# Editing a minibinder against a Rhizobium album protein

The starting design was a 70-residue minibinder aimed at the major tropism determinant N-terminal domain-containing protein of Rhizobium album. Nothing was tested at the bench: all structures and effects on binding were computed.

Target sequence: MGALLVPKGTRSTFNSRVSANALVEGRLYFLTDDKRLVVATGANTFVEVQPYDVDTAKLDLAQTFTAAQRAAFATLTDAATVTPNFALANDFLWTIAGTRTLANPTNLVADQKGAIIITTSGANRGITCGSYWKFAGGTAPVLSTASGAVDRLDYHVISSTVIHANHVKDYR

Starting design: SYYNLNNLKAKNFSDEEIDRGLQRLLELLVKGDEEDEDEDSPYVRVPLSKFSDDLLRFIKSNFKHYEIEN

A model of the two together, with the target as the first chain:
Amino acid sequence: MGALLVPKGTRSTFNSRVSANALVEGRLYFLTDDKRLVVATGANTFVEVQPYDVDTAKLDLAQTFTAAQRAAFATLTDAATVTPNFALANDFLWTIAGTRTLANPTNLVADQKGAIIITTSGANRGITCGSYWKFAGGTAPVLSTASGAVDRLDYHVISSTVIHANHVKDYR
Amino acid sequence: SYYNLNNLKAKNFSDEEIDRGLQRLLELLVKGDEEDEDEDSPYVRVPLSKFSDDLLRFIKSNFKHYEIEN
Repeated sequence: MGALLVPKGTRSTFNSRVSANALVEGRLYFLTDDKRLVVATGANTFVEVQPYDVDTAKLDLAQTFTAAQRAAFATLTDAATVTPNFALANDFLWTIAGTRTLANPTNLVADQKGAIIITTSGANRGITCGSYWKFAGGTAPVLSTASGAVDRLDYHVISSTVIHANHVKDYR
Repeated sequence: SYYNLNNLKAKNFSDEEIDRGLQRLLELLVKGDEEDEDEDSPYVRVPLSKFSDDLLRFIKSNFKHYEIEN
């Protein structure tokens, strides 16, 4: 018969102990207002236990987020050959200013989805796609011709060598 | 800021075991504080009967200067 005794107090009380260099290395502290466990690593240093199910997205559990989650855009550098790195973003912005090859992206992982937003700079820009890009009916995309026109290429990675894509012209 | 205590990983514990141990300990502390009738106490009291042998071994392996009331 016995009990573990853990020092407790509010965050403010704990902060005062930190400021006074009054922590004991290796000791547990409980924050009563925050419902947090803290471990002292020195007289004024500590680590906090992160709540497992509240504060961390999990790789192998279905989760519901109650606020918007956003995939940030990455910008593609326009060049004769444009090679997206699919590890950097789901969605890409590309201002096309010449006849270009959209090469096979790097870091393809099955089931990644996103879009490439293509803005024409100048006019009449041609595009050739790498062999992994598959379009409906096998029809390669023909971009909108007007300067400033915005096209959309929606994609779904099927395998390390196959990307399904759909091209829609001229969002205005 | 919050840290995952996996950086203080004890020998012979997987990351999953560390996470489960820390979460169980936090649950016991929250319950212990809620059930404590002496609000003036500077401690949360958690009876050792609520600890599995594995959880006690985990605490002993990862922390120092813990206090045990006999």

The binder's two strands flanked the target's N-terminal strand, pairing with its backbone. The binder's helix laid leucines against target Val6, Phe30, Leu37 and Val49, while binder Asp33 and Asp36 formed salt bridges with target Lys8.

Each design below was made from, and compared with, the best so far, called the reference. Edited residues belong to the binder, and the residues they contact belong to the target.

## Q23K

Helix residue Gln23 hydrogen-bonded to the backbone of target Gln50 and Tyr52 and rested against Pro51 and Tyr52. The model suggested that Q23K left affinity where it was. Lysine lost those hydrogen bonds but kept Pro51 and formed a salt bridge with Asp53, perhaps an even trade.

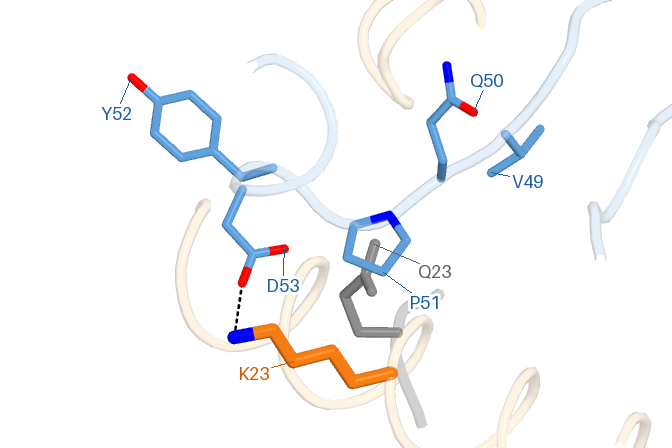
Q23K near target Gln50, Pro51, Tyr52 and Asp53, with the old side chain gray, the new one orange and target residues blue. Dashes in these pictures mark polar contacts in a single prediction; the text counts only contacts that most of the models share.

## L26F, Y43L and H65R

Helix residue Leu26 touched target Phe30 and Arg36, strand residue Tyr43 lay along Leu5, Val6 and Pro7, and loop residue His65 touched Val24. With these edits in place, predicted binding was weaker than for the reference. Phe26 met Phe30 and Lys35, Leu43 kept the tyrosine's partners, and Arg65 moved to Gly26 and Arg27. Binder Gln23 lost its hydrogen bonds, so the bulkier Phe26 may have shifted the helix, though no edit was isolated.

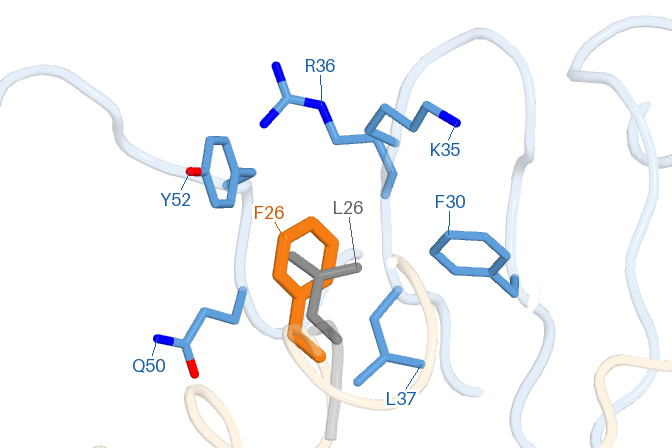
L26F among target Phe30, Lys35, Arg36 and Leu37.

## Q23S

This design shortened Gln23, the link to the target backbone at Gln50 and Tyr52. Predicted binding was essentially unaffected. Serine touched only Pro51, suggesting that the glutamine's hydrogen bonds added little, as is common where water can take their place.

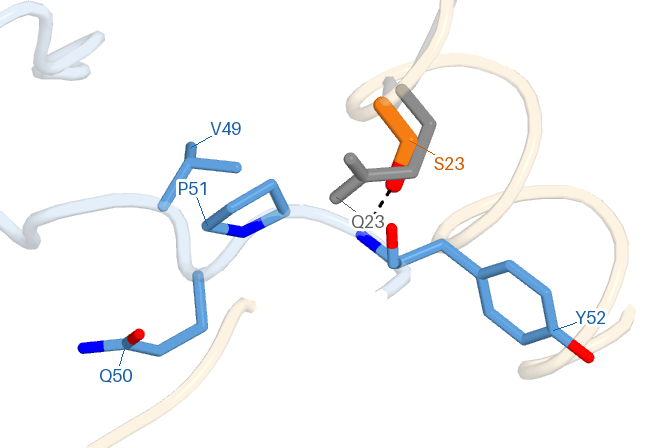
Q23S beside target Val49, Gln50, Pro51 and Tyr52.

## H65Q

His65 sat just before the binder's second strand, against target Val24. The H65Q variant's predicted affinity probably stayed level with the reference. Glutamine found no lasting partner, so the Val24 contact seemed dispensable.

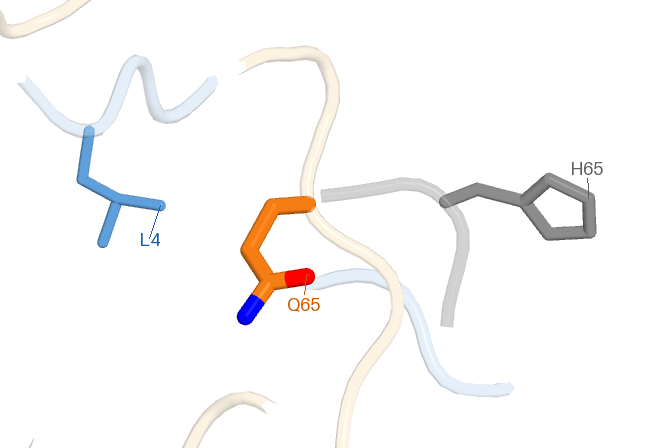
H65Q near target Leu4, with the old binder laid onto the new pose.

## Y2D, L25W and K64L

Loop residue Tyr2 touched target Gln50, helix residue Leu25 met Leu37, and the Lys64 backbone bonded to Gly26. Predicted affinity following these edits turned out far lower, and the model could not place the binder reliably. Tryptophan may have been too large for the helix face, but the other edits could also have been responsible.

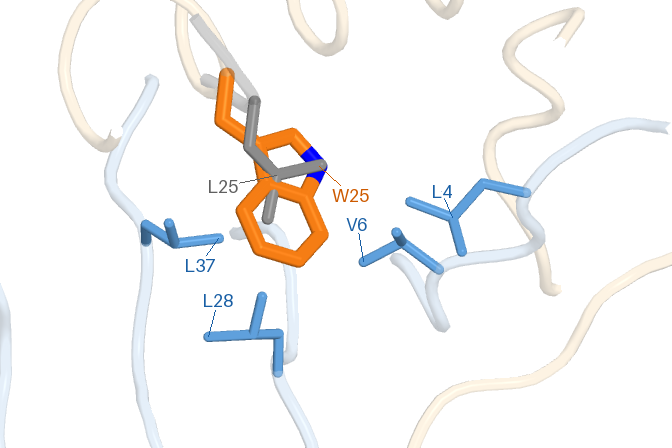
L25W with target Leu4, Val6, Leu28 and Leu37.

## Q23L, R45T and N70D

Gln23 bonded to the target's Gln50 and Tyr52 backbone, strand residue Arg45 lay against Ala3 and Leu5, and terminal Asn70 grazed Met1 and Gly2. In this model, the edits left the binder no better or worse at binding. Leu23 kept Pro51, while Thr45 and Asp70 made only glancing contact. Again, Gln23's hydrogen bonds appeared expendable.

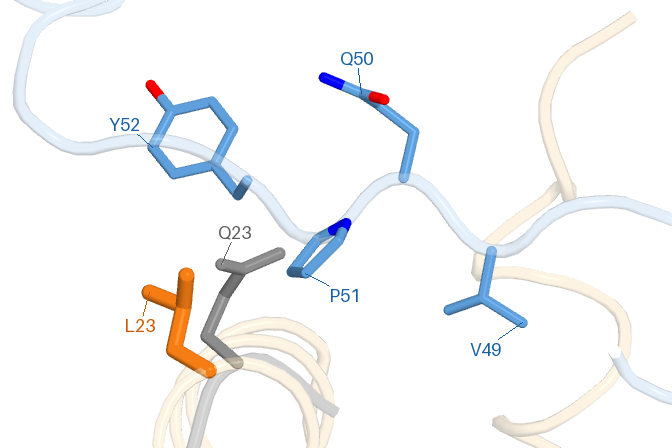
Q23L beside target Val49, Gln50, Pro51 and Tyr52.

## R45E, V46I and P47L

In the binder's first strand, Arg45 touched target Ala3 and Leu5, Val46 paired with the Leu4 backbone, and Pro47 brushed Gly2 and Ala3. The model suggested that these edits left affinity higher than before, and this design became the reference.

The new residues kept the same partners, while binder Tyr66 gained a backbone bond to target Leu5 and binder His65 moved from Val24 to Leu4. Isoleucine suits strands and proline often disrupts them, so better strand pairing is plausible, though no single edit can take the credit.

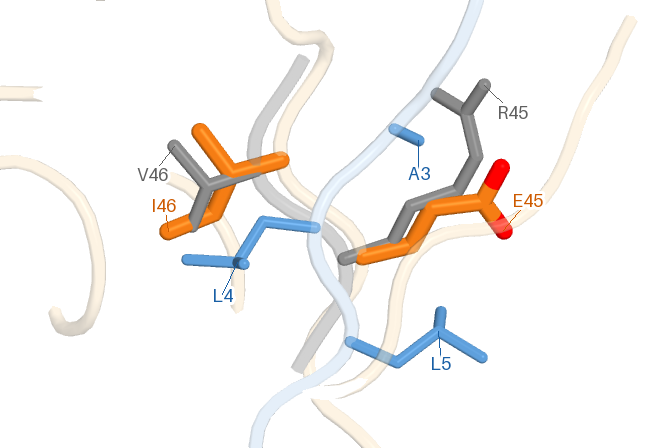
R45E and V46I along target Ala3, Leu4 and Leu5.

## D33Y

Helix residue Asp33 formed salt bridges with target Lys8 and Lys35 and touched Phe30. With D33Y in place, predicted binding was stronger, and the edit was carried into a new reference. Tyrosine nestled against Lys8, Phe30, Thr32 and Lys35. Lysine has a long hydrocarbon stem, and covering those stems and Phe30 with a ring probably repaid the lost salt bridges.

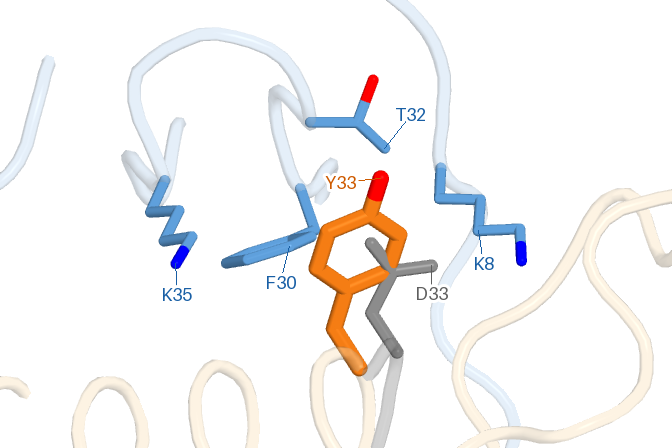
D33Y among target Lys8, Phe30, Thr32 and Lys35.

## L29A, L47M and N70F

Helix residue Leu29 pressed against target Val6, Phe30 and Leu37, Leu47 skimmed Gly2 and Ala3, and Asn70 now hydrogen-bonded to Met1. Predicted binding was diminished by these edits. Ala29 reached only Phe30, Met47 stayed peripheral, and Phe70 lost the Met1 bonds. A hollow in the hydrophobic contact at position 29 is a likely cause, though not an isolated one.

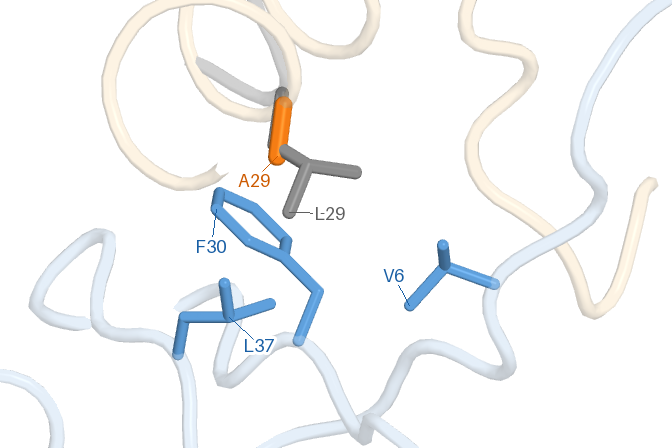
L29A facing target Val6, Phe30 and Leu37.

## L22S

Helix residue Leu22 rested on target Val49. The L22S variant's predicted affinity probably sank below the reference. Serine still touched Val49, but binder Tyr3 lost Val49 and Gln50, and binder Leu25 lost Leu28. A small polar side chain apparently could not support this hydrophobic cluster.

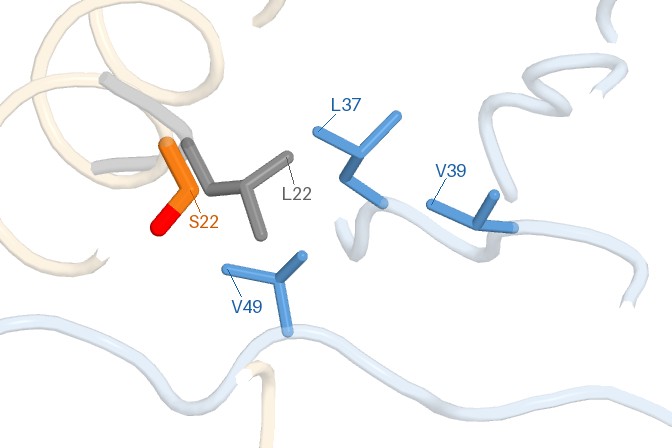
L22S near target Leu37, Val39 and Val49.

## D38W, F51A and F63I

Among the binder's loop residues, Asp38 grazed target Lys8, Phe51 touched Leu4, and Phe63 covered Leu28 and Val39. Predicted affinity following these edits turned out much lower, with no dependable binding position. Removing both aromatic rings may have undermined the interface or the binder's own fold.

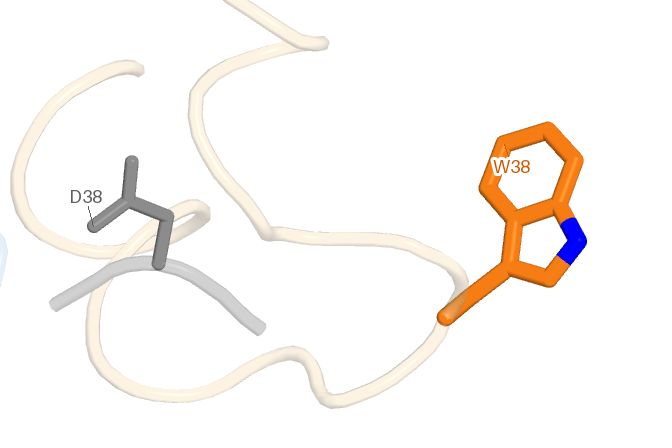
D38W with the variant laid onto the earlier design's pose and no target residue close enough to be drawn.

## N4D, A10P and H65Y

Loop residue Asn4 brushed target Val47, Ala10 had no regular partner, and His65 touched Leu4. In this model, the edits appeared to leave the binder better at binding, and all three entered the reference.

Tyr65 stayed on Leu4, Asp4 grazed Thr41 and Val47, and Pro10 remained off the interface. Binder Leu8 gained Glu25 and Gly26, and binder Lys64 gained a backbone bond to Leu28. Proline may have stiffened its loop, or tyrosine seated better on Leu4, but their contributions could not be separated.

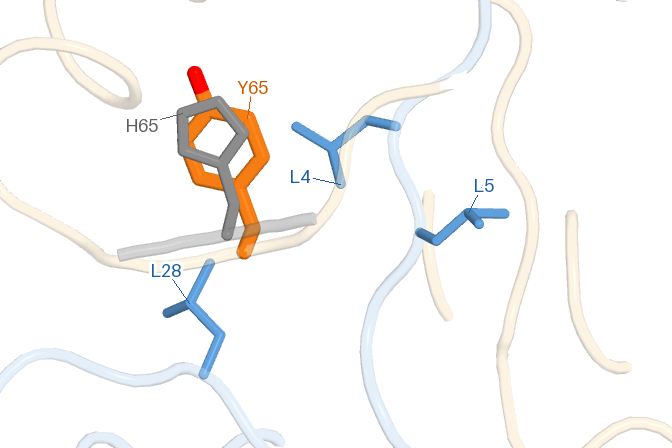
H65Y near target Leu4, Leu5 and Leu28.

## Q23K, E39I and E45R

Gln23 bonded to the target's Gln50 and Tyr52 backbone, loop residue Glu39 skimmed Lys8, and Glu45 lay against Ala3 and Leu5. The model suggested that these edits left affinity far lower, and it found no trustworthy arrangement. Lys23 and Arg45 had each been tolerated earlier, so the contacts offer no explanation. The combined shift toward positive charge is one possibility.

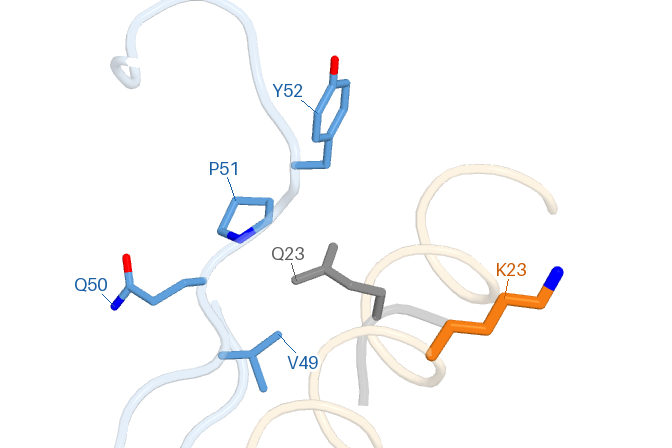
Q23K beside target Val49, Gln50, Pro51 and Tyr52.

## N7P, L8P and Y65F

In the binder's opening loop, Asn7 bonded to the target's Thr41 backbone and Leu8 touched Glu25, Gly26 and Thr41, while farther along Tyr65 met Leu4. With these edits in place, predicted binding was weaker. Neither proline held on to the target, whereas Phe65 kept Leu4. That points tentatively to the prolines, which constrain the backbone and cannot donate hydrogen bonds.

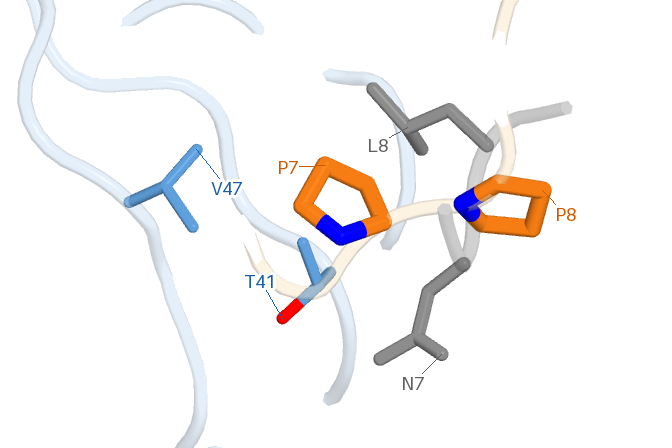
L8P and N7P near target Thr41 and Val47, with the old binder laid onto the new pose.

## I46L

Strand residue Ile46 paired with the backbone of target Leu4. Predicted binding was sharply diminished by I46L, and the binder's placement became uncertain. A backbone contact alone does not explain this. Valine and isoleucine, both accepted here, branch at the beta carbon and favor strands, so leucine may have disturbed the strand or its packing.

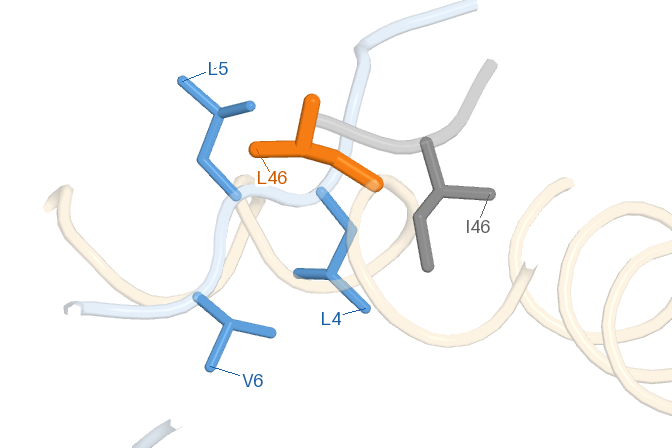
I46L along target Leu4, Leu5 and Val6.

## Q23W, S41Q and Y43F

Gln23 bonded to target Gln50 and Tyr52, the backbone of loop residue Ser41 bonded to Lys8, and Tyr43 lay along Leu5, Val6 and Pro7. The variant's predicted affinity probably sank far below the reference, and no convincing complex emerged. Tryptophan's bulk or the missing tyrosine hydroxyl could have mattered, but the cause remained unresolved.

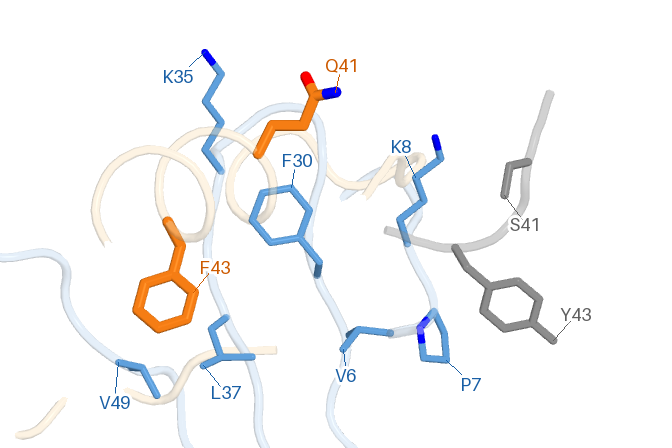
Y43F and S41Q near target Val6, Pro7 and Lys8, with the variant laid onto the earlier design's pose.

## L8F, L29R and L48Q

Leu8 touched target Glu25, Gly26 and Thr41, Leu29 met Val6, Phe30 and Leu37, and Leu48 lay against Gly2 and Ala3, pairing with the Gly2 backbone. Predicted affinity following these edits turned out far lower, without a reliable docked structure. Arginine would put a charge into a hydrophobic patch, a plausible cost, although Gln48 and Phe8 may have contributed.

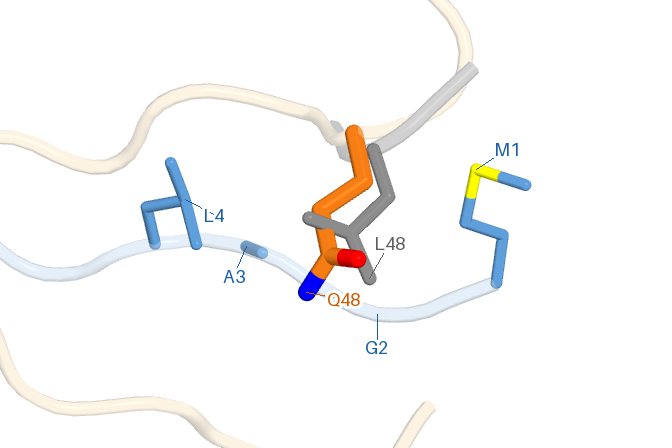
L48Q beside target Met1, Gly2, Ala3 and Leu4.

## F63L

Loop residue Phe63 covered target Leu28 and Val39. In this model, F63L appeared to leave the binder worse at binding. Leucine made no lasting contact, and neighboring binder Lys64 lost its hydrogen bonds to Glu25 and Leu28. The ring probably anchored this loop in a way that a smaller aliphatic side chain could not.

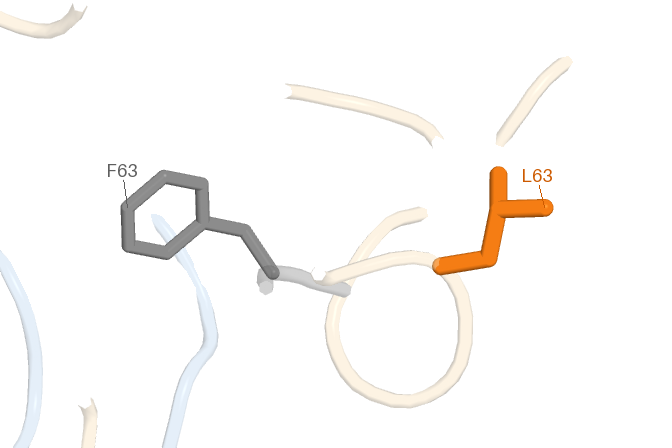
F63L with the old binder laid onto the new pose and no target residue close enough to be drawn.

## The final design

The best design carried N4D, A10P, D33Y, R45E, V46I, P47L and H65Y. It was predicted to bind far better than the start, with a confidently modelled interface.

Final sequence: SYYDLNNLKPKNFSDEEIDRGLQRLLELLVKGYEEDEDEDSPYVEILLSKFSDDLLRFIKSNFKYYEIEN

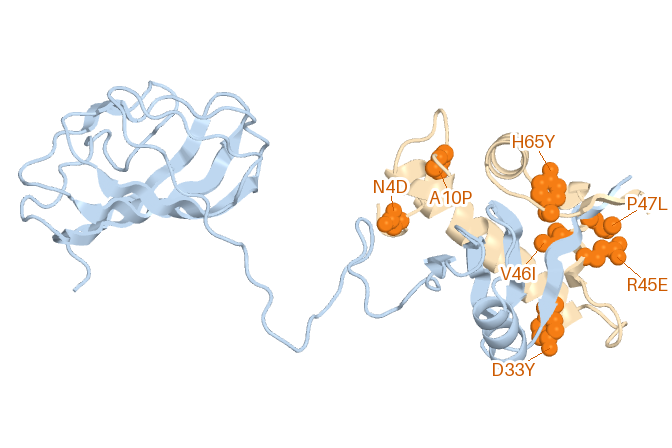
The final complex, with the target pale blue, the binder pale orange and side chains that differ from the start as orange spheres.

## What this target wants from a binder

The predictions favored backbone pairing on both sides of the target's N-terminal strand, through binder positions 42 to 48 and 66 to 70, with a beta-branched residue at 46. They favored a hydrophobic helix face, with Leu22 on target Val49 and, less directly shown, Leu29 on Val6, Phe30 and Leu37. Aromatic rings suited binder position 33, between target Lys8, Phe30 and Lys35, and position 63, over Leu28 and Val39. Binder position 23 tolerated several side chains in the starting design.

The predictions argued against serine at binder position 22 and leucine at 46 or 63. More tentatively, since these edits came in groups, they discouraged a small or charged residue at 29, prolines at 7 and 8, and bulkier rings at 25 and 26.